The target is anaerobic ribonucleoside-triphosphate reductase-activating protein, from bacteria.

Target sequence: MHWLNIANIIEATEAEGPGLRFVIWVQGCLKRCKGCCNVDLLRIEPATLVTSGEIIQLLRQTAEKVRLEGVTFLGGEPMLQAEGLGDIAEAARHLGLSMMIFTGYKREEITESRFKGCNRLLNATDLLIDGEFEQHNIETKRNWVGSTNQRFHYLSNFYTSEIETRKLVVTNEWRISLQGDVVGNGLPFRIK

Starting minibinder sequence: MEEGHEYRIRVFYRGKVYLFPVRSEEDVEKAKREIAKILAGTKADLALIFRGLDELYEWAKRQ

A model of the two together, with the target as the first chain:
Amino acid sequence: MHWLNIANIIEATEAEGPGLRFVIWVQGCLKRCKGCCNVDLLRIEPATLVTSGEIIQLLRQTAEKVRLEGVTFLGGEPMLQAEGLGDIAEAARHLGLSMMIFTGYKREEITESRFKGCNRLLNATDLLIDGEFEQHNIETKRNWVGSTNQRFHYLSNFYTSEIETRKLVVTNEWRISLQGDVVGNGLPFRIK
Amino acid sequence: MEEGHEYRIRVFYRGKVYLFPVRSEEDVEKAKREIAKILAGTKADLALIFRGLDELYEWAKRQ
Repeated sequence: MHWLNIANIIEATEAEGPGLRFVIWVQGCLKRCKGCCNVDLLRIEPATLVTSGEIIQLLRQTAEKVRLEGVTFLGGEPMLQAEGLGDIAEAARHLGLSMMIFTGYKREEITESRFKGCNRLLNATDLLIDGEFEQHNIETKRNWVGSTNQRFHYLSNFYTSEIETRKLVVTNEWRISLQGDVVGNGLPFRIK
Repeated sequence: MEEGHEYRIRVFYRGKVYLFPVRSEEDVEKAKREIAKILAGTKADLALIFRGLDELYEWAKRQ
């Protein structure tokens, strides 16, 4: 069980990977990508401090209520919190859910000495999408990536490259509270 | 046989889900009008939602 700095959780969204997904945006990133759609998540500061155990409990409760395909890690930079996310990823796999991660680092840069817990996290991951968003190299064909430099890494047999161009219902989702707070997610990454 | 994705915006408010297709400028304008009605009387930032809708349509056109 580990502490996590979480910016947001959406228990069920169709807009952040294949199928219906439980999605976690982490807070904090060391990179400063121009045109990043998650600019507010780049700050390394407390947002919501929770344990991995609390999130796993929420995931189990959600999985009892809706038929999830998987879990997606997004936000700032998931690799900065790999130990806590590893706890969640293993729990998701035990529930039969797929694991998908977006990282600004190239796969080759993701080493245990740099990101403690990353090997365990990646061993529980089905799909890793790596690479910084590059606003001068906008993606026009593949699902879920914003720029052509980003790569799909199939770390298990759960997915194949067919998903990169699979015809999908592409969803931009907006959740409005009774207080009028607005939270948006989904494609395209360049909504900012 | 058509090509490409089906683009939609989903709005969640007060336990309801509203779906709007984004296939044309007419779809975009209709969605904006309906969203304004749904969120009438709220403090919700409609400009933010509408910008997201416009950007989704621009993305869809490039496909």

All structures and binding outcomes described here are computed predictions, not laboratory measurements.

## Round 1

Q: The starting design is the first template, meaning the best design so far. Its Ile49 rests against target Trp174, Ile176 and Val182, and its Arg62 grazes target Ile138. How does I49M+R62Q fare?

A: The pair is a large predicted loss, so the template stays. Met49 meets the same three target residues, Gln62 makes no lasting contact, and binder Arg10 leaves target Thr171. Flexible methionine may fit this hydrophobic patch less snugly than branched isoleucine, though neither swap is tested alone.

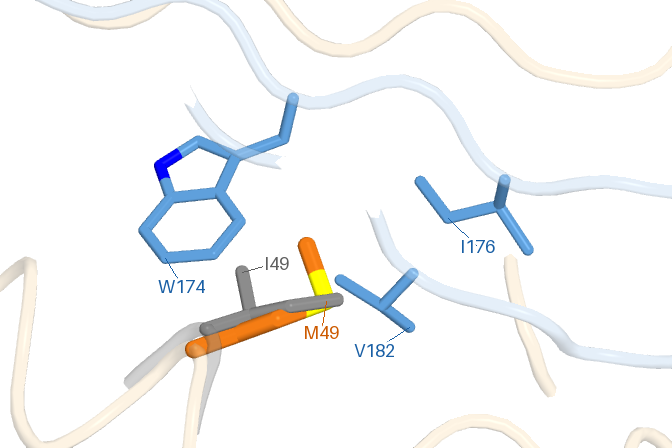
I49M beside target Trp174, Ile176 and Val182, with the old side chain gray, the new one orange and target residues blue. These views use one predicted model apiece and draw its polar contacts as dashes; a bond that most other predictions lack is treated as absent in the text.

## Round 2

Q: Binder Phe12 lies against target Glu173 and Arg175, while Leu48, in the binder's second helix, touches target Trp174 and Val182. What follows from F12L+L48Y?

A: The calculation strongly disfavors it. Leu12 keeps its backbone hydrogen bonds but loses target Glu173. Tyr48 reaches further, adding target Arg190, Ile191 and Lys192. Those additions may not repay the loss of the ring at position 12, or tyrosine itself may fit poorly.

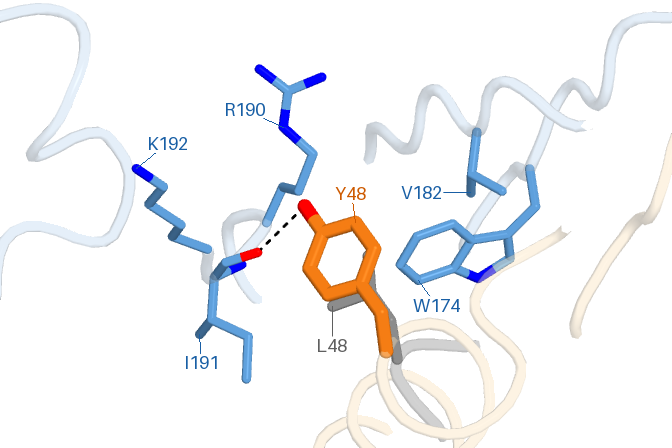
L48Y with target Trp174, Val182, Arg190, Ile191 and Lys192.

## Round 3

Q: On the binder's first strand, Arg8 touches target Val169 and pairs its backbone with target Val170 and Asn172. Binder Tyr13 leans on target Ile176. What does R8Y+Y13T do?

A: It underperforms badly in silico. No reliable bound arrangement emerges, so there are no new contacts to explain the result or to separate the two swaps.

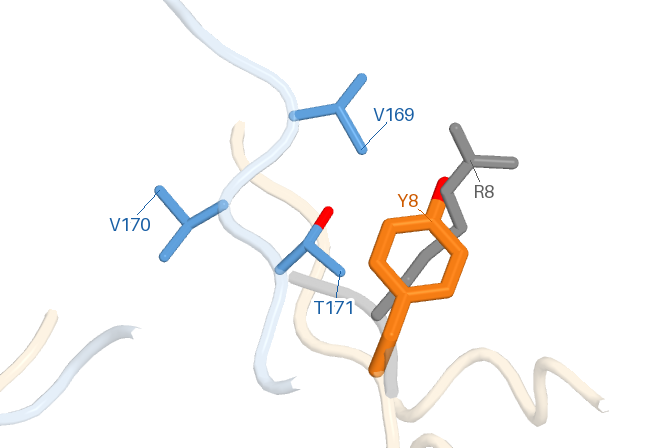
R8Y overlaid on the template's pose, near target Val169, Val170 and Thr171.

## Round 4

Q: Binder Tyr7 sits against target Val170, and binder Ile49 spans target Trp174, Ile176 and Val182. How does Y7L+I49F compare with the template?

A: It is predicted to be deleterious. Leu7 still meets Val170, but Phe49 retains only Trp174, which binder Ile9 and Leu48 no longer touch. The rigid ring may be the wrong shape for this patch and displace its neighbors, although Y7L could contribute too.

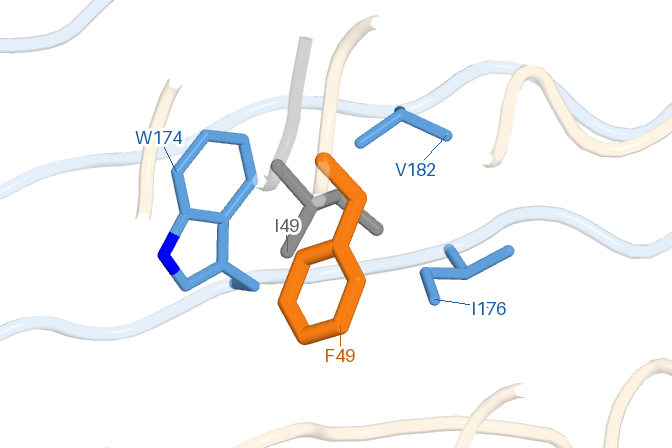
I49F with target Trp174, Ile176 and Val182.

## Round 5

Q: Lys43, in a binder loop, only brushes target Gln179 and Gly180. What is the effect of K43T?

A: The swap is predicted to be neutral and is not carried forward. Thr43 hydrogen-bonds to the backbone of target Gln179, while binder Gln63 loses its bond to target Thr140. A hydrogen bond at the rim competes with water, which may limit its value.

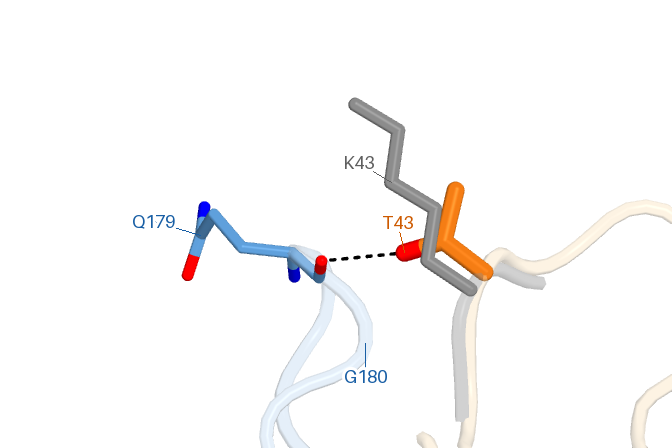
K43T next to target Gln179 and Gly180.

## Round 6

Q: Trp59, late in the binder's second helix, lies against target Glu139 and Pro188. What happens with W59Y?

A: A large predicted loss results. Tyr59 touches target Leu187 and Pro188, and a few hydrophobic contacts appear elsewhere. On the binder's first strand, however, Tyr7 leaves target Val170, and Arg8 loses both target Val169 and its backbone bond to Val170. The cost may come from a shift that loosens strand pairing.

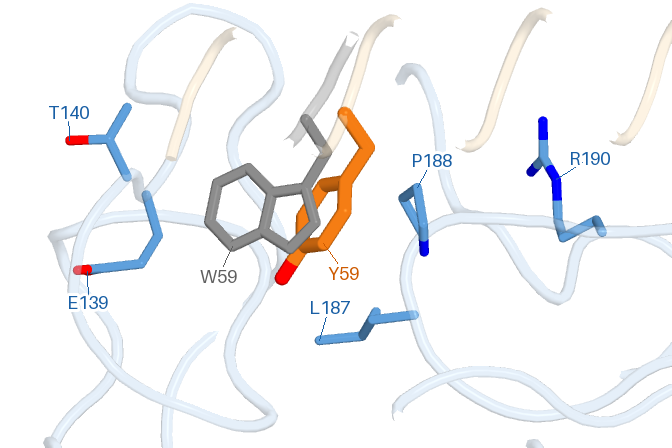
W59Y among target Glu139, Thr140, Leu187, Pro188 and Arg190.

## Round 7

Q: Binder loop residue Ala44 is just within reach of target Ile176, Gly180 and Val182. How does A44L turn out?

A: It is disfavored by the calculation. Leu44 presses against all three, while binder Gln63 loses its bond to target Thr140. That bond also disappears in the neutral K43T variant, so the contacts do not explain the loss. Crowding by the larger side chain is one possibility.

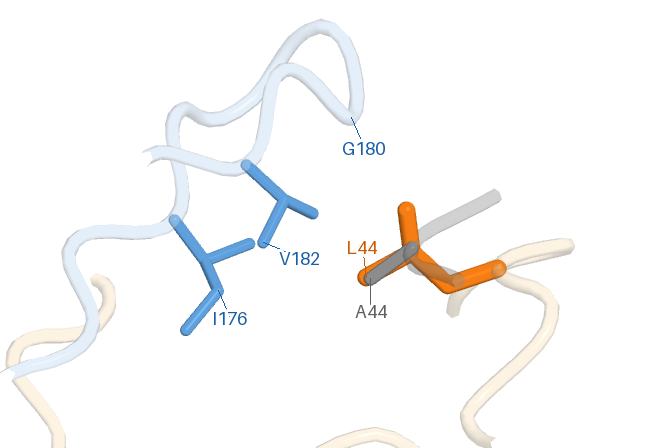
A44L with target Ile176, Gly180 and Val182.

## Round 8

Q: Binder Ile9 contacts target Asn172 and Trp174, and binder Trp59 contacts target Glu139 and Pro188. What comes of I9S+W59N?

A: The variant ties with the template in silico and is set aside. Ser9 hydrogen-bonds to target Asn172, Asn59 touches target Leu187, and binder Val11 now meets target Trp174. These contacts may offset the lost bulk. Despite the W59Y result, tryptophan at position 59 appears dispensable in this combination, where binder Arg8 keeps its backbone bond to target Val170.

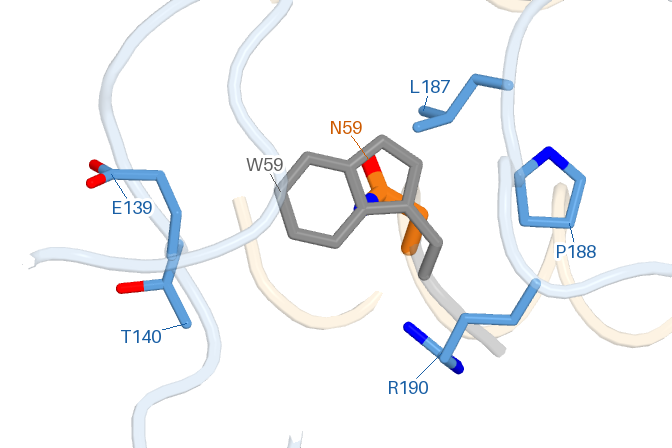
W59N among target Glu139, Thr140, Leu187, Pro188 and Arg190.

## Round 9

Q: Binder Arg10 forms salt bridges with target Glu14 and Glu173, and binder Phe12 covers target Glu173 and Arg175. Where does R10N+F12E rank?

A: It underperforms the template in silico. Backbone pairing survives, Asn10 hydrogen-bonds to target Glu173, and Glu12 forms a salt bridge with target Arg175. The new polar contacts probably fall short of replacing arginine's salt bridges and the aromatic packing, but each swap's share is unknown.

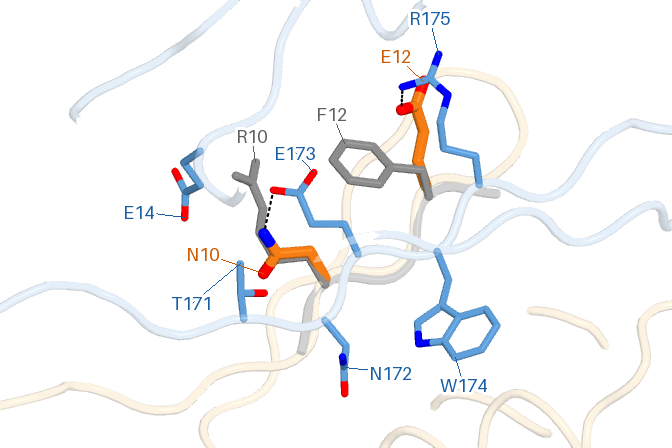
R10N+F12E with target Glu14 and the stretch from Thr171 to Arg175.

## Round 10

Q: Binder Arg14 touches target Leu178, and binder Glu55 touches target Ile191. What does R14Q+E55D change?

A: The calculation shows no real preference, and the template stands. Gln14 keeps the Leu178 contact, while the shorter Asp55 merely skims target Pro188. This suggests that neither the charge at position 14 nor the Ile191 contact matters much in this template.

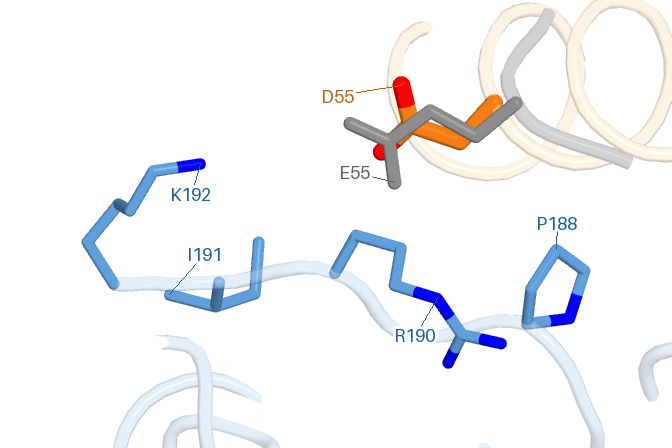
E55D near target Pro188, Arg190, Ile191 and Lys192.

## Round 11

Q: Binder Tyr13 and Ile49 both meet target Ile176, and Ile49 also reaches target Trp174 and Val182. How does Y13L+I49L perform?

A: The pair is predicted to be strongly deleterious. Leu13 holds on to Ile176, but Leu49 does not, and binder Tyr7 and Arg8 shift from target Val170 to Thr171. Altered packing around Ile176 may disturb the alignment of the strands. Leucine and isoleucine differ only in branching, which can matter in a snug site, though Y13L may also be responsible.

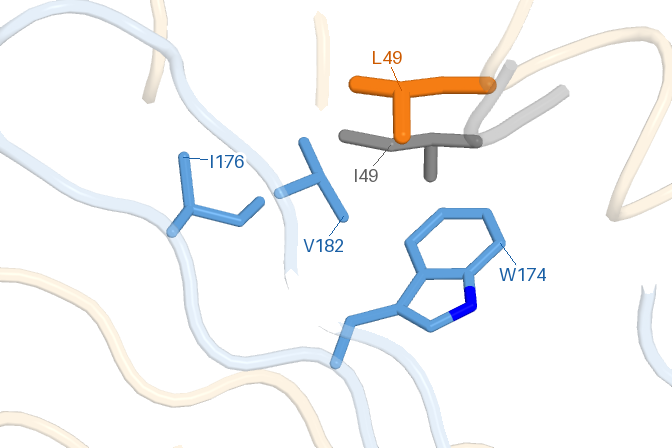
I49L with target Trp174, Ile176 and Val182.

## Round 12

Q: Binder Gly4 scarcely reaches target Lys167, and binder Arg8 rests on target Val169 while bonding to the backbones of Val170 and Asn172. What about G4W+R8W?

A: It is heavily disfavored by the calculation. Trp4 lies against target Lys167, but the backbone of Trp8 bonds to target Val169 in place of its former partners, and binder Ile49 loses target Ile176. The bulky rings may push the strand out of register.

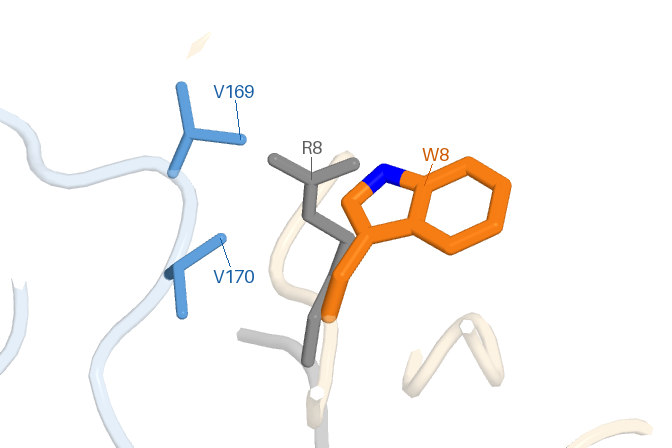
R8W beside target Val169 and Val170.

## Round 13

Q: Binder Glu6 pairs its backbone with target Leu168 and Val170 and touches target Val169. How does E6V fare?

A: Neither a gain nor a loss is predicted, so Glu6 stays. Val6 gives up those contacts and only grazes target Leu168. This end of the strand may be able to fray at little cost.

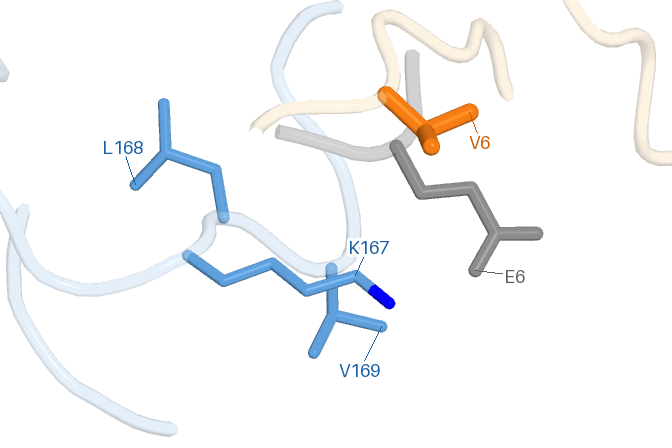
E6V with target Lys167, Leu168 and Val169.

## Round 14

Q: Glu2, in the binder's N-terminal loop, makes a backbone hydrogen bond to target Lys167. What is the effect of E2R?

A: The swap is predicted to be beneficial, and the variant becomes the template. Arg2 lies along target Thr140 and Lys141 and hydrogen-bonds to the backbones of both and of Arg142. Elsewhere, binder Glu55 gains a salt bridge with target Arg190, and binder Arg8 trades its backbone bond to target Asn172 for one to Thr171. Arginine's long reach and several hydrogen-bond donors probably suit this loop's carbonyls, even though the loop carries basic side chains.

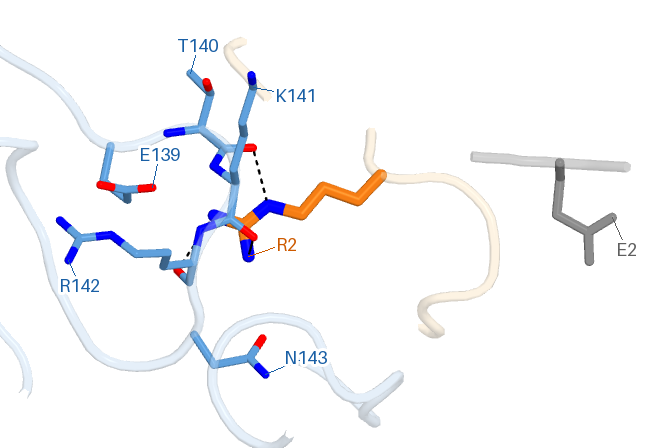
E2R beside target Glu139 through Asn143, with the earlier binder overlaid on the new pose.

## Round 15

Q: In the template carrying E2R, Leu19 on the second strand has no lasting target contact, and Leu56 on the second helix touches target Thr171, Asn172 and Leu187. What follows from L19S+L56F?

A: The pair outperforms the template in silico, and both swaps are kept. Phe56 lies across target Val170, Thr171 and Asn172, while Ser19 stays off the interface. Binder Arg8 regains its backbone bond to target Asn172, and target Trp174 picks up binder Leu53 while losing binder Ile9. The flat ring plausibly covers the target strand better, but an indirect effect of L19S cannot be excluded.

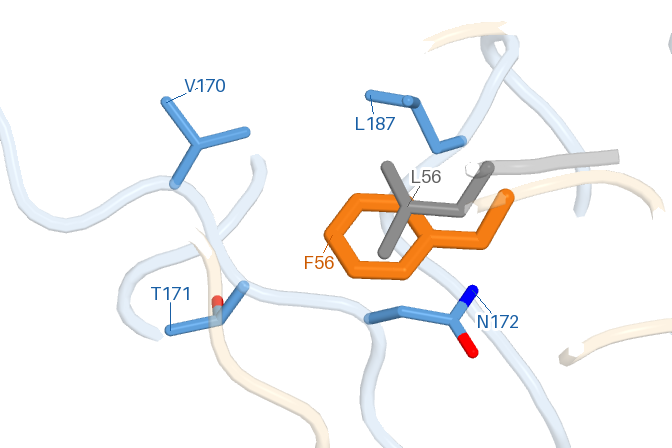
L56F with target Val170, Thr171, Asn172 and Leu187.

## What the predictions favor

The best design overall carries E2R+L19S+L56F, a large predicted gain over the start, and its interface is modelled with confidence.

Final sequence: MREGHEYRIRVFYRGKVYSFPVRSEEDVEKAKREIAKILAGTKADLALIFRGLDEFYEWAKRQ

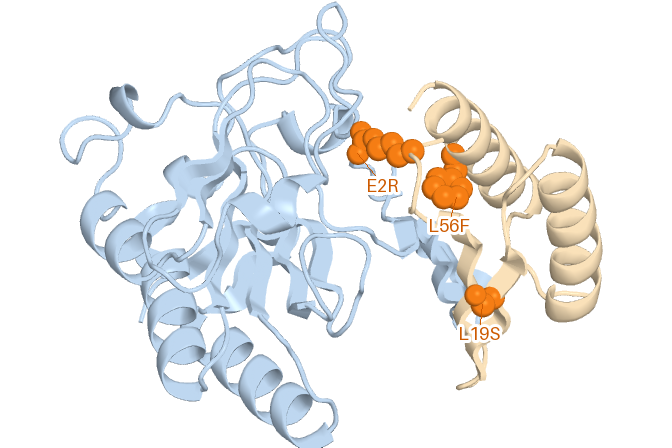
The final complex, with the target pale blue, the binder pale orange and the side chains from E2R+L19S+L56F as orange spheres.

The predictions favor a binder strand paired with the target backbone from Val170 to Ile176, through binder positions 8, 10 and 12. Along it they prefer Arg8 over large aromatics, a long cationic residue at 10 facing target Glu14, and phenylalanine at 12 over target Glu173 and Arg175. On the binder's second helix, they favor isoleucine at 49 against target Trp174, Ile176 and Val182, leucine at 48, and phenylalanine at 56. All these side-chain preferences rest on paired swaps, whereas a single swap supports arginine at binder position 2, bonding to the backbone around target Thr140.

The calculations argue against leucine at binder position 44, tyrosine at 59, and the combinations that replace Tyr13 or Ile49. Binder positions 6, 14, 43 and 55 tolerate the swaps tried in the starting design, although Glu55 later forms a salt bridge with target Arg190. Above all, the predictions disfavor changes that shift the strand pairing away from target Val170 at binder position 8, even when new contacts appear elsewhere.